# Fitting a nanobody to a Seleniivibrio YhcH/YjgK/YiaL family protein

A lysine offers its positive charge from a loop of our target, a YhcH/YjgK/YiaL family protein from Seleniivibrio. A leucine and a phenylalanine follow closely along the chain, and nearby strands carry further nonpolar side chains. The binder facing this site is a nanobody of 116 residues.

Target sequence: MAIVTVLDELINACADETVKKYLLSLKDEKSDAVRRIRSFSQPTFERFQITDSIFAIEQSFDTKDRELCFFESHRNYIDIQIIIDGSEQMELCRIEKLETDVPFDAGKDLIKYKLTDNASKLAFSGFDCAVYFPADAHLCVAKLGETSTVYKTVLKVPADGTFQAIFPNTFA

Starting nanobody: QLQLVESGGGLVQAGGSMRLSCAASGSIIGYEVGWHRQAPGKQRELVAAIRNDRIVYDDSVKGRFTISRDNTKNTVYLQMNSLKVEDTAVYYCARNSDYINILFYWGQGTQVTVSS

Backbone model:
Amino acid sequence: MAIVTVLDELINACADETVKKYLLSLKDEKSDAVRRIRSFSQPTFERFQITDSIFAIEQSFDTKDRELCFFESHRNYIDIQIIIDGSEQMELCRIEKLETDVPFDAGKDLIKYKLTDNASKLAFSGFDCAVYFPADAHLCVAKLGETSTVYKTVLKVPADGTFQAIFPNTFA
Amino acid sequence: QLQLVESGGGLVQAGGSMRLSCAASGSIIGYEVGWHRQAPGKQRELVAAIRNDRIVYDDSVKGRFTISRDNTKNTVYLQMNSLKVEDTAVYYCARNSDYINILFYWGQGTQVTVSS
């Protein structure tokens, strides 16, 4: 059951001090995290370890035509997707409504699905957030109108109860 | 590990035609594959790409360029007609990586020079 929210709500709901420190840093233009992410050329995709079990994929890219995008899902991790700057269309669809394109790859924790027009479309900009659980197939990187340079981070949280421990009251 | 080999570039007069080919060492099925170009002093830009049955063209080449592929040969083609001096660039074949939508494997590039 996907969550659409904003960074301030994630920060307020976060009970883990290490994760909260990372989230807070995303609002500070002088933080190591924001300086790192804004230094990226397009495209860049860099892993950053937050805790022993939680990491971020910090990234920057130019959005592309939706026709070149795909739906994906993950079995072992929950995505917390956070826009730092730029505009992106994301899309959301339940995995049971989609036709598989590339079957589960355990090494990548990834299933790819064929594109559908029957998905919820989400308009994201700075400090908009989404939480995608394993049953939430999502499409990313699509233009929201015009091409935009996006700076974002995606926290990967183990799908083993860790999310509920970090966000015990607001999103569980 | 994925290798992309471009062929077919060279010198052509304005108004002429040229066909580029790109042979991949692995499957292109289920991936974004296409052509990007980099003119002197400019950033690399998308020219044309195909994913499954969907095709996208840059506005500057619509109606003049045609992308196609042969999945059994893991090969992608770019037919370029009505070439203009502004089409002069190094053309790169690209295939989307396995992991995320924003990363690509790249060929070495082939020069296309359009003379007036």
């Amino acid at each position: 059951m996907a969550i659409v929210t904003v960074l301030d709500e994630l920060i307020n709901a976060c009970a883990d001090e290490t994760v909260k420190k990372y989230l807070l840093s995303l609002k500070d233009e002088k933080s190591d995290a924001v300086r790192r992410i804004r230094s990226f050329s397009q495209p860049t995709f860099e892993r950053f370890q937050i805790t022993d079990s939680i990491f971020a994929i910090e990234q920057s890219f130019d959005t592309k035509d939706r026709e070149l995008c795909f739906f994906e899902s993950h079995r072992n991790y929950i995505d917390i997707q956070i826009i730092i700057d730029g505009s992106e269309q994301m899309e959301l669809c339940r995995i049971e409504k989609l036709e598989t394109d590339v079957p589960f790859d355990a090494g990548k924790d990834l299933i790819k699905y064929k594109l559908t027009d029957n998905a919820s479309k989400l308009a994201f900009s700075g400090f908009d957030c989404a939480v995608y659980f394993p049953a939430d197939a999502h499409l990313c990187v699509a233009k929201l109108g015009e091409t935009s340079t996006v700076y974002k981070t995606v926290l990967k949280v183990p799908a083993d109860g860790t999310f509920q421990a970090i966000f015990p009251n607001t999103f569980a | 590990q994925l290798q992309l080999v471009e062929s077919g570039g060279g010198l052509v007069q304005a108004g002429g035609s040229m066909r580029l080919s790109c042979a991949a060492s692995g499957s292109i099925i289920g991936y974004e594959v296409g052509w990007h170009r980099q003119a002197p002093g400019k950033q690399r830009e998308l020219v044309a790409a195909i994913r499954n049955d969907r095709i996208v063209y840059d506005d500057s080449v619509k109606g003049r360029f045609t992308i196609s592929r042969d999945n059994t040969k893991n090969t992608v083609y770019l037919q370029m007609n009505s070439l203009k001096v502004e089409d002069t660039a190094v053309y790169y074949c690209a295939r989307n990586s396995d992991y995320i939508n924003i990363l690509f494997y790249w060929g070495q590039g082939t020069q296309v020079t359009v003379s007036s």

Every structure here is predicted, and every binding outcome is computed from those structures rather than measured. Residues are numbered sequentially along each chain, without an antibody numbering scheme.

All three of the nanobody's binding loops, the CDRs, meet the target at the start. In CDR1, Glu32 forms a salt bridge with that lysine, target Lys64. CDR2 lies against the short helix bearing target Leu68, and CDR3 reaches target Phe45 and Phe61 on the strands. We make each mutant from the baseline, the best design so far, and compare it with that baseline.

## CDR3 and the lysine loop

Problem: What is the expected binding outcome of N101Q?

Solution: Probably unchanged binding. Binder Asn101 hydrogen-bonds to target Lys64 through both backbone and side chain, and rests against Lys64 and Phe70. Glutamine carries the same amide one carbon farther out, preserving these contacts and also reaching target Val141. The extra reach brings no clear benefit, so Asn101 stays.

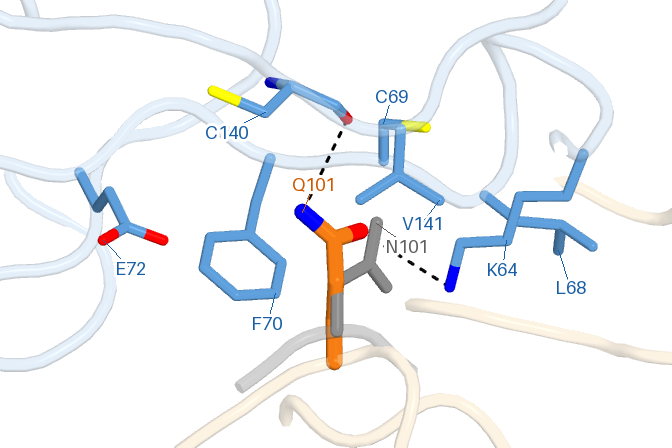
N101Q, with the old side chain in gray, the new one in orange, and target residues including Lys64, Phe70 and Val141 in blue. Dashes in these pictures mark polar contacts in a single prediction; the text counts only contacts that most of the models share.

Problem: Is the S97R mutant expected to keep, gain or lose binding?

Solution: It is likely to keep it. Neither serine nor arginine at this CDR3 position makes lasting contact with the target. Elsewhere, binder Ile102 picks up target Phe45, while binder Arg54 loses its salt bridge to target Glu67. We retain Ser97.

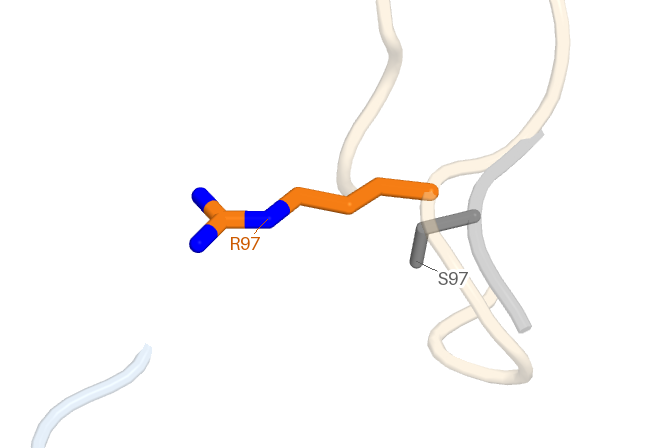
S97R, with no target residue near enough to be drawn.

## Around target Lys64 and Leu68

Problem: Is predicted binding better after A49F, or not?

Solution: It is far worse. Binder Ala49, in CDR2, sets its methyl group against target Leu68. With phenylalanine there, the nanobody has no reliable placement on the target. A plausible inference is that the space beside the helix is too tight for a ring, and we keep the alanine.

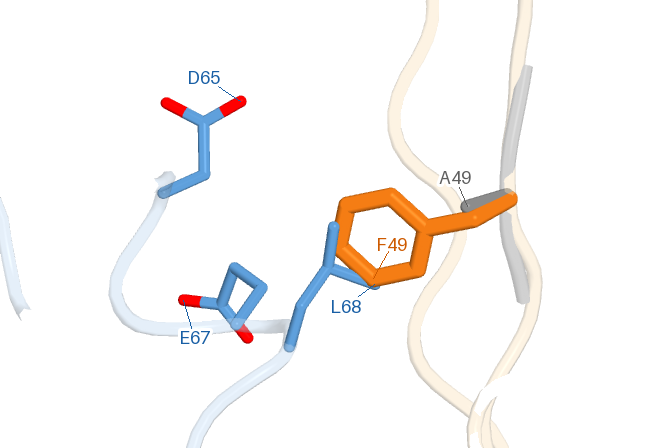
A49F laid onto the earlier design's pose, beside target Asp65, Glu67 and Leu68.

Problem: Which word fits the modelled binding of N96F, stronger or weaker?

Solution: Weaker, by a wide margin. Binder Asn96, in CDR3, has no persistent target contact, yet the mutant yields no trustworthy complex. The contacts do not explain this. Perhaps a bulky ring disturbs the shape of the loop. Asn96 remains.

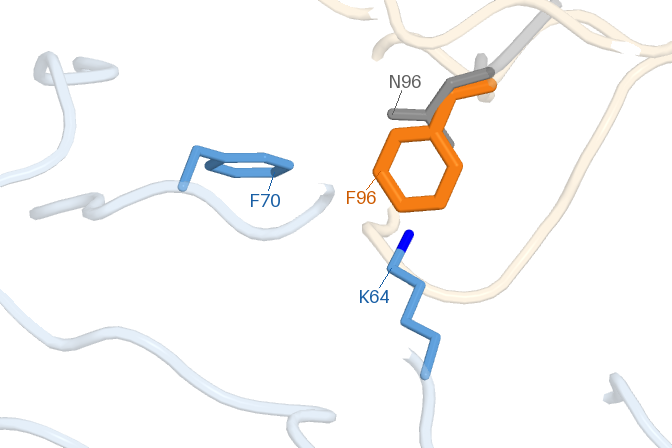
N96F, shown with target Lys64 and Phe70.

Problem: How is E32L predicted to change binding?

Solution: It erodes binding severely. Binder Glu32 pairs with target Lys64 and also leans on Leu68. Leucine could offer nonpolar contact, but it has no charge to answer the lysine, and the mutant's position on the target becomes uncertain. Loss of the salt bridge is the likely cause, and the edit is dropped.

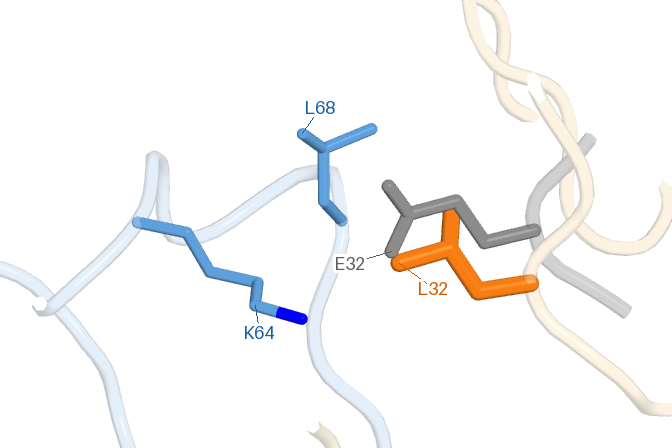
E32L, shown with target Lys64 and Leu68.

Problem: What binding outcome should we expect from E32D?

Solution: Probably much diminished binding. Aspartate preserves the negative charge, but again no dependable arrangement of the complex emerges. Being one carbon shorter than glutamate, it may fail to reach target Lys64 while staying against Leu68. Charge alone seems insufficient, and Glu32 stays.

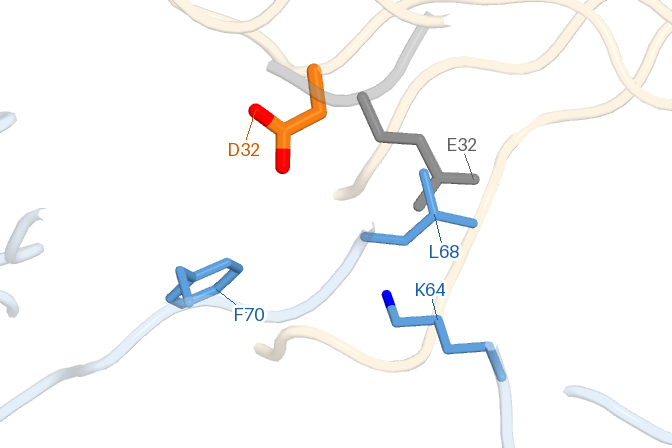
E32D, shown with target Lys64, Leu68 and Phe70.

## The target's strands and its Asp101 loop

Problem: Would you expect the I102F mutant to keep, gain or lose binding?

Solution: It is likely to gain binding. Binder Ile102, in CDR3, touches target Pro43, Phe61 and Val141. Phenylalanine holds these and extends to Thr44 and Gln59, suggesting that a broad ring covers this largely nonpolar patch more fully.

Elsewhere, binder Arg51 gains a hydrogen bond to the backbone of target Cys69, while binder Asn101 bonds to the backbone of target Cys140 and meets Val141. I102F enters the baseline.

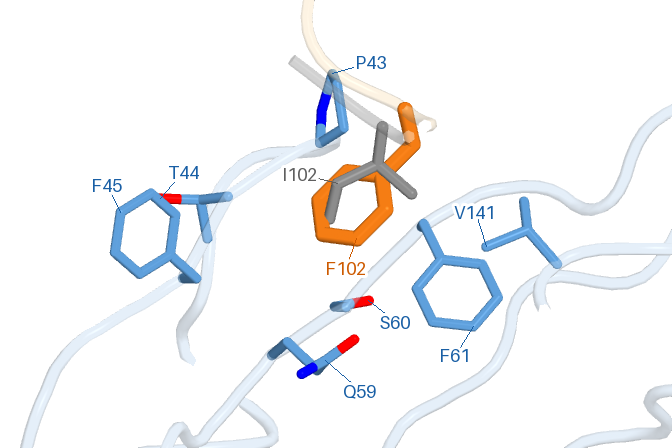
I102F among target Pro43, Thr44, Gln59, Phe61 and Val141.

Problem: Is computed binding better after G30S, or not?

Solution: Better, yes. Binder Gly30, in CDR1, has no stable contact with the target, whereas serine hydrogen-bonds to target Asp101. The bond from binder Arg51 to the target Cys69 backbone disappears. A small side chain probably helps by giving CDR1 a foothold on another target loop, and we carry G30S forward alongside I102F.

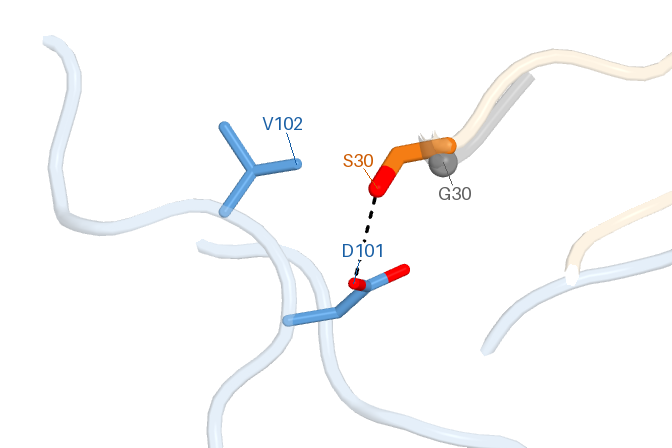
G30S beside target Asp101 and Val102.

Problem: Stronger or weaker: which describes the predicted binding of V56W/F102Y?

Solution: Weaker. In CDR2, Trp56 keeps valine's contacts with target Asp65 and Leu68 and adds a hydrogen bond to Asp65. In CDR3, Tyr102 keeps phenylalanine's contacts and adds a hydrogen bond to target Gln59. Binder Arg51, however, comes away from target Leu68.

New hydrogen bonds need not be a net gain, since polar groups must give up water to form them and larger side chains can crowd their neighbours. We cannot tell which edit is responsible, and neither is kept.

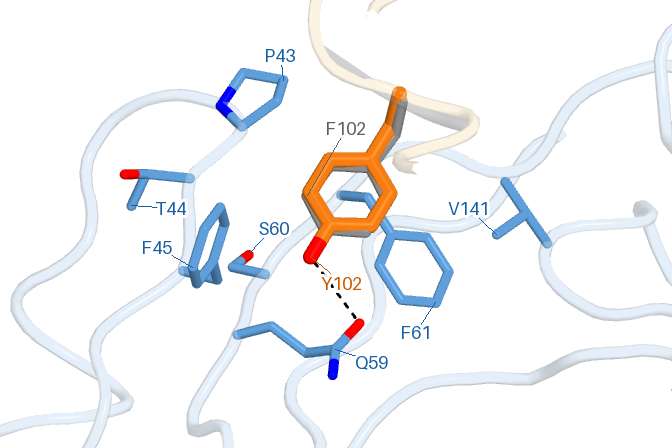
The F102Y edit among target Pro43, Thr44, Gln59, Phe61 and Val141.

Problem: Briefly, what does D98E/I100F do to modelled binding?

Solution: It boosts binding. Both edits lie in CDR3. Glu98 retains aspartate's backbone hydrogen bond with target Lys112 and now lies against Lys108, although it also approaches the like charge of target Asp105. Phe100 touches target Phe45, as isoleucine does, and reaches Ile57 as well.

Nearby, binder Tyr99 gains a hydrogen bond to target Lys156. Binder Asn101 settles against target Lys64 but gives up its side-chain hydrogen bonds to that lysine and to the Cys140 backbone. Wider coverage of the target may explain the improvement, though neither edit can be credited alone. Both join the baseline.

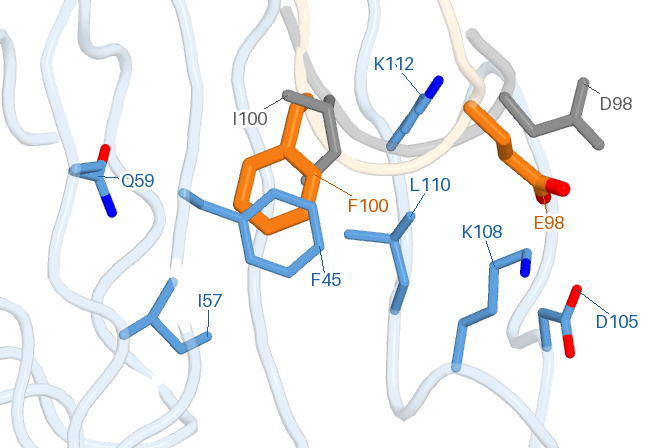
D98E/I100F with target Phe45, Ile57, Asp105, Lys108 and Lys112.

Problem: What is the expected binding outcome of S30I/F102H?

Solution: Probably greatly diminished binding. Binder Ile30 touches target Val102 but cannot make serine's hydrogen bond to Asp101. Binder His102 meets target Pro43 and Phe61, losing phenylalanine's contacts with Thr44, Gln59 and Val141.

Other binder residues shift too. Arg51 comes near the like charge of target Lys112, Tyr99 reaches target Ile57, and Asn101 exchanges packing against target Lys64 for a hydrogen bond. A smaller, more polar ring plausibly suits the strand patch poorly, but the isoleucine may share the blame. The baseline stands.

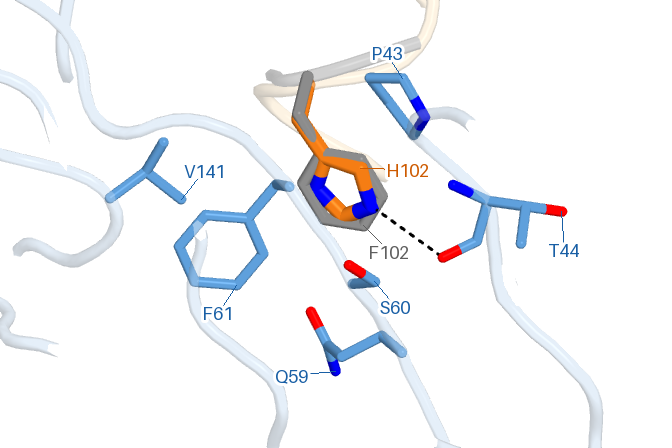
The F102H edit with target Pro43, Thr44, Gln59, Phe61 and Val141.

Problem: Should we expect the S30T mutant to keep, gain or lose binding?

Solution: It is likely to keep it. Binder Thr30 lacks serine's hydrogen bond to target Asp101 and instead nestles against Asp101 and Val102. That particular bond therefore seems dispensable when a small side chain meets the loop in another way. Ser30 stays.

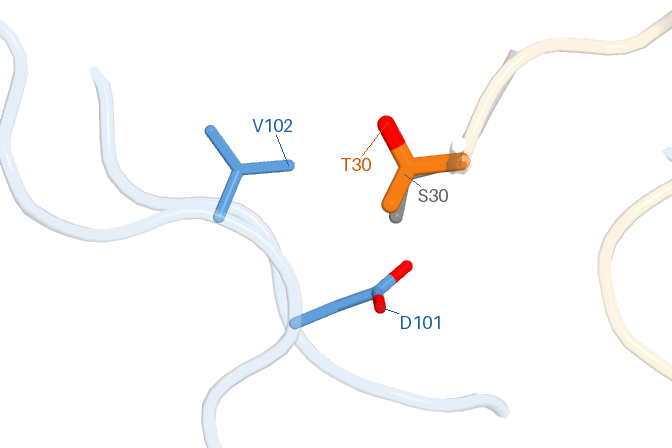
S30T beside target Asp101 and Val102.

## Charged side chains across the interface

Problem: Is binding predicted to be better after E32R, or not?

Solution: No, it is much worse. Binder Arg32 still touches target Leu68, but it puts a positive charge beside Lys64 in place of the salt bridge. CDR2 also loosens, with Arg51, Arg54 and Val56 losing their packing against target Leu68, Glu67 and Asp65, respectively.

Binder Asn101 regains its bond to the target Cys140 backbone, and binder Phe102 regains target Pro43, evidently without making up the loss. Together with the leucine and aspartate mutants, this suggests that the position needs both the charge and the length of glutamate, which we keep.

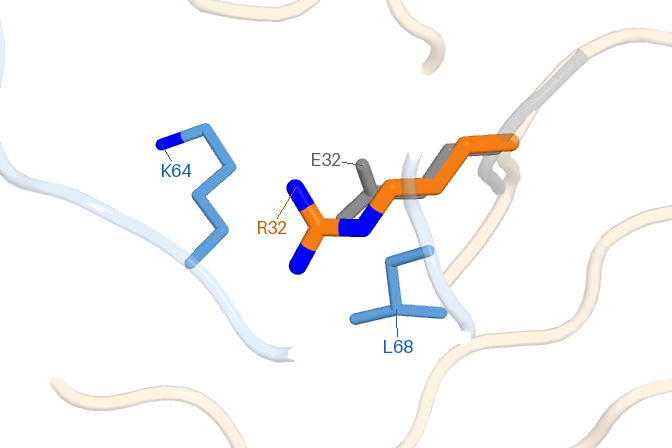
E32R, shown with target Lys64 and Leu68.

Problem: Which word would you pick for the computed binding of E98H, stronger or weaker?

Solution: Neither; it is about equal. Binder His98 keeps the backbone bond with target Lys112 and adds side-chain hydrogen bonds to Asp105 and Lys112, removing the close approach of two acids. It trades contact with target Lys108 for Leu110, which binder Tyr99 now touches too. These contacts do not explain the lack of a gain. Glu98 remains.

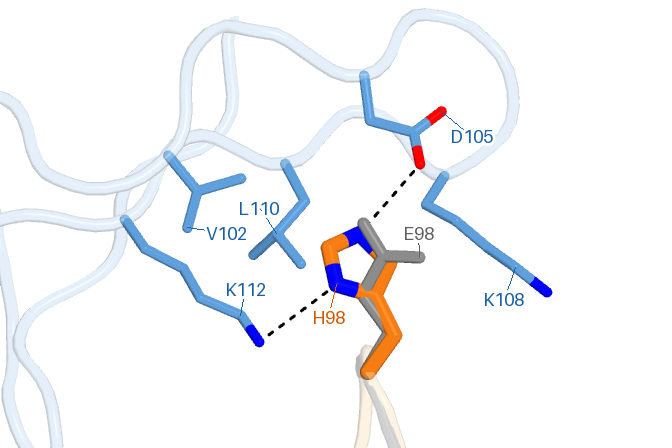
E98H among target Asp105, Lys108, Leu110 and Lys112.

Problem: In short, how is R51Y expected to affect binding?

Solution: It leaves binding about as it is. In this baseline, binder Arg51 lies against target Leu68 and Phe70 and forms a salt bridge with target Asp101. Tyrosine forfeits the bridge but keeps the packing and extends it to Cys69.

Binder Arg54 meanwhile loses both its salt bridge to target Glu67 and its closeness to the like-charged Arg66, and binder Asn101 no longer packs against target Lys64. Gains and losses may roughly cancel, and we keep Arg51.

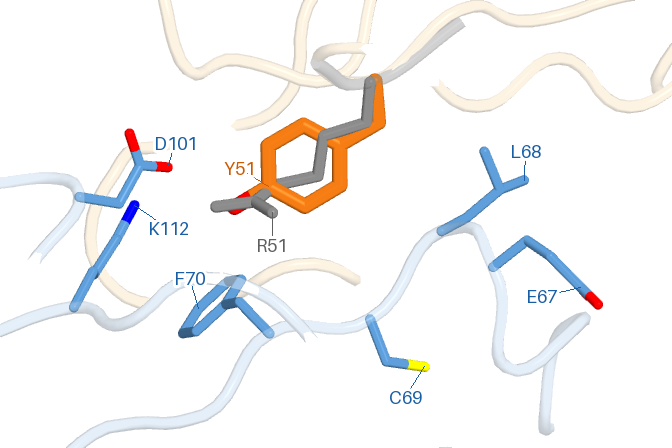
R51Y with target Leu68, Cys69, Phe70 and Asp101.

Problem: What binding outcome do we expect from R54N?

Solution: Probably little change. Binder Arg54, in CDR2, forms salt bridges with target Glu67 and Asp117 and lies along Glu67 and Leu115, but it also sits near the positive target Arg66. Asparagine retains only the packing against Glu67. Salt bridges open to water often contribute little, and here relief from repulsion may offset their loss. The baseline keeps Arg54.

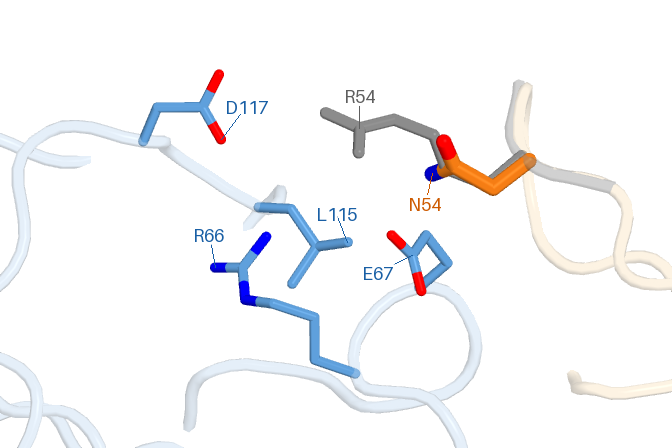
R54N with target Arg66, Glu67, Leu115 and Asp117.

## The whole interface

The best design of the series carries G30S/D98E/I100F/I102F. Its predicted binding is far better than that of the start, and its interface is modelled with confidence.

Final nanobody: QLQLVESGGGLVQAGGSMRLSCAASGSIISYEVGWHRQAPGKQRELVAAIRNDRIVYDDSVKGRFTISRDNTKNTVYLQMNSLKVEDTAVYYCARNSEYFNFLFYWGQGTQVTVSS

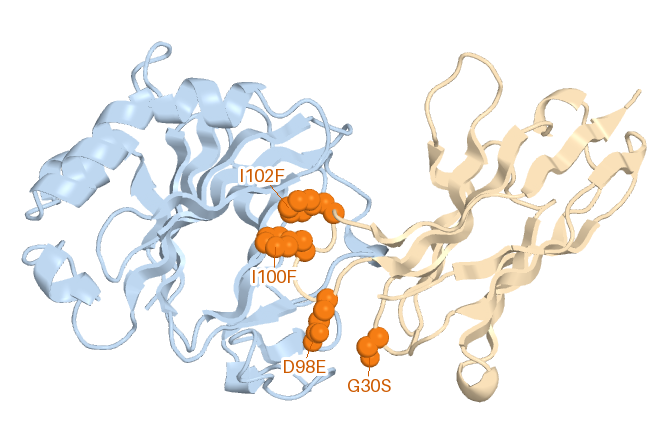
The whole final complex, with the target in pale blue, the binder in pale orange and the side chains that differ from the start as orange spheres.

What, then, does this target want from a binder? Around its Lys64 and Leu68, the predictions favor glutamate at binder position 32 and a small side chain, alanine, at 49. Either asparagine or glutamine serves at binder position 101, beside the lysine. Over the strands they favor broad nonpolar rings: phenylalanine at 102, against target Phe61 and Val141, and phenylalanine at 100, against target Phe45 and Ile57, although the latter is supported only as part of D98E/I100F. Facing target Asp101, they favor serine or threonine at binder position 30.

Binder positions 51, 54, 97 and 98 each tolerate an alternative, even one that changes the charge. The predictions argue against shortening, neutralizing or reversing the acid at 32, against a bulky ring at 49 or 96, and against the pairs V56W/F102Y and S30I/F102H.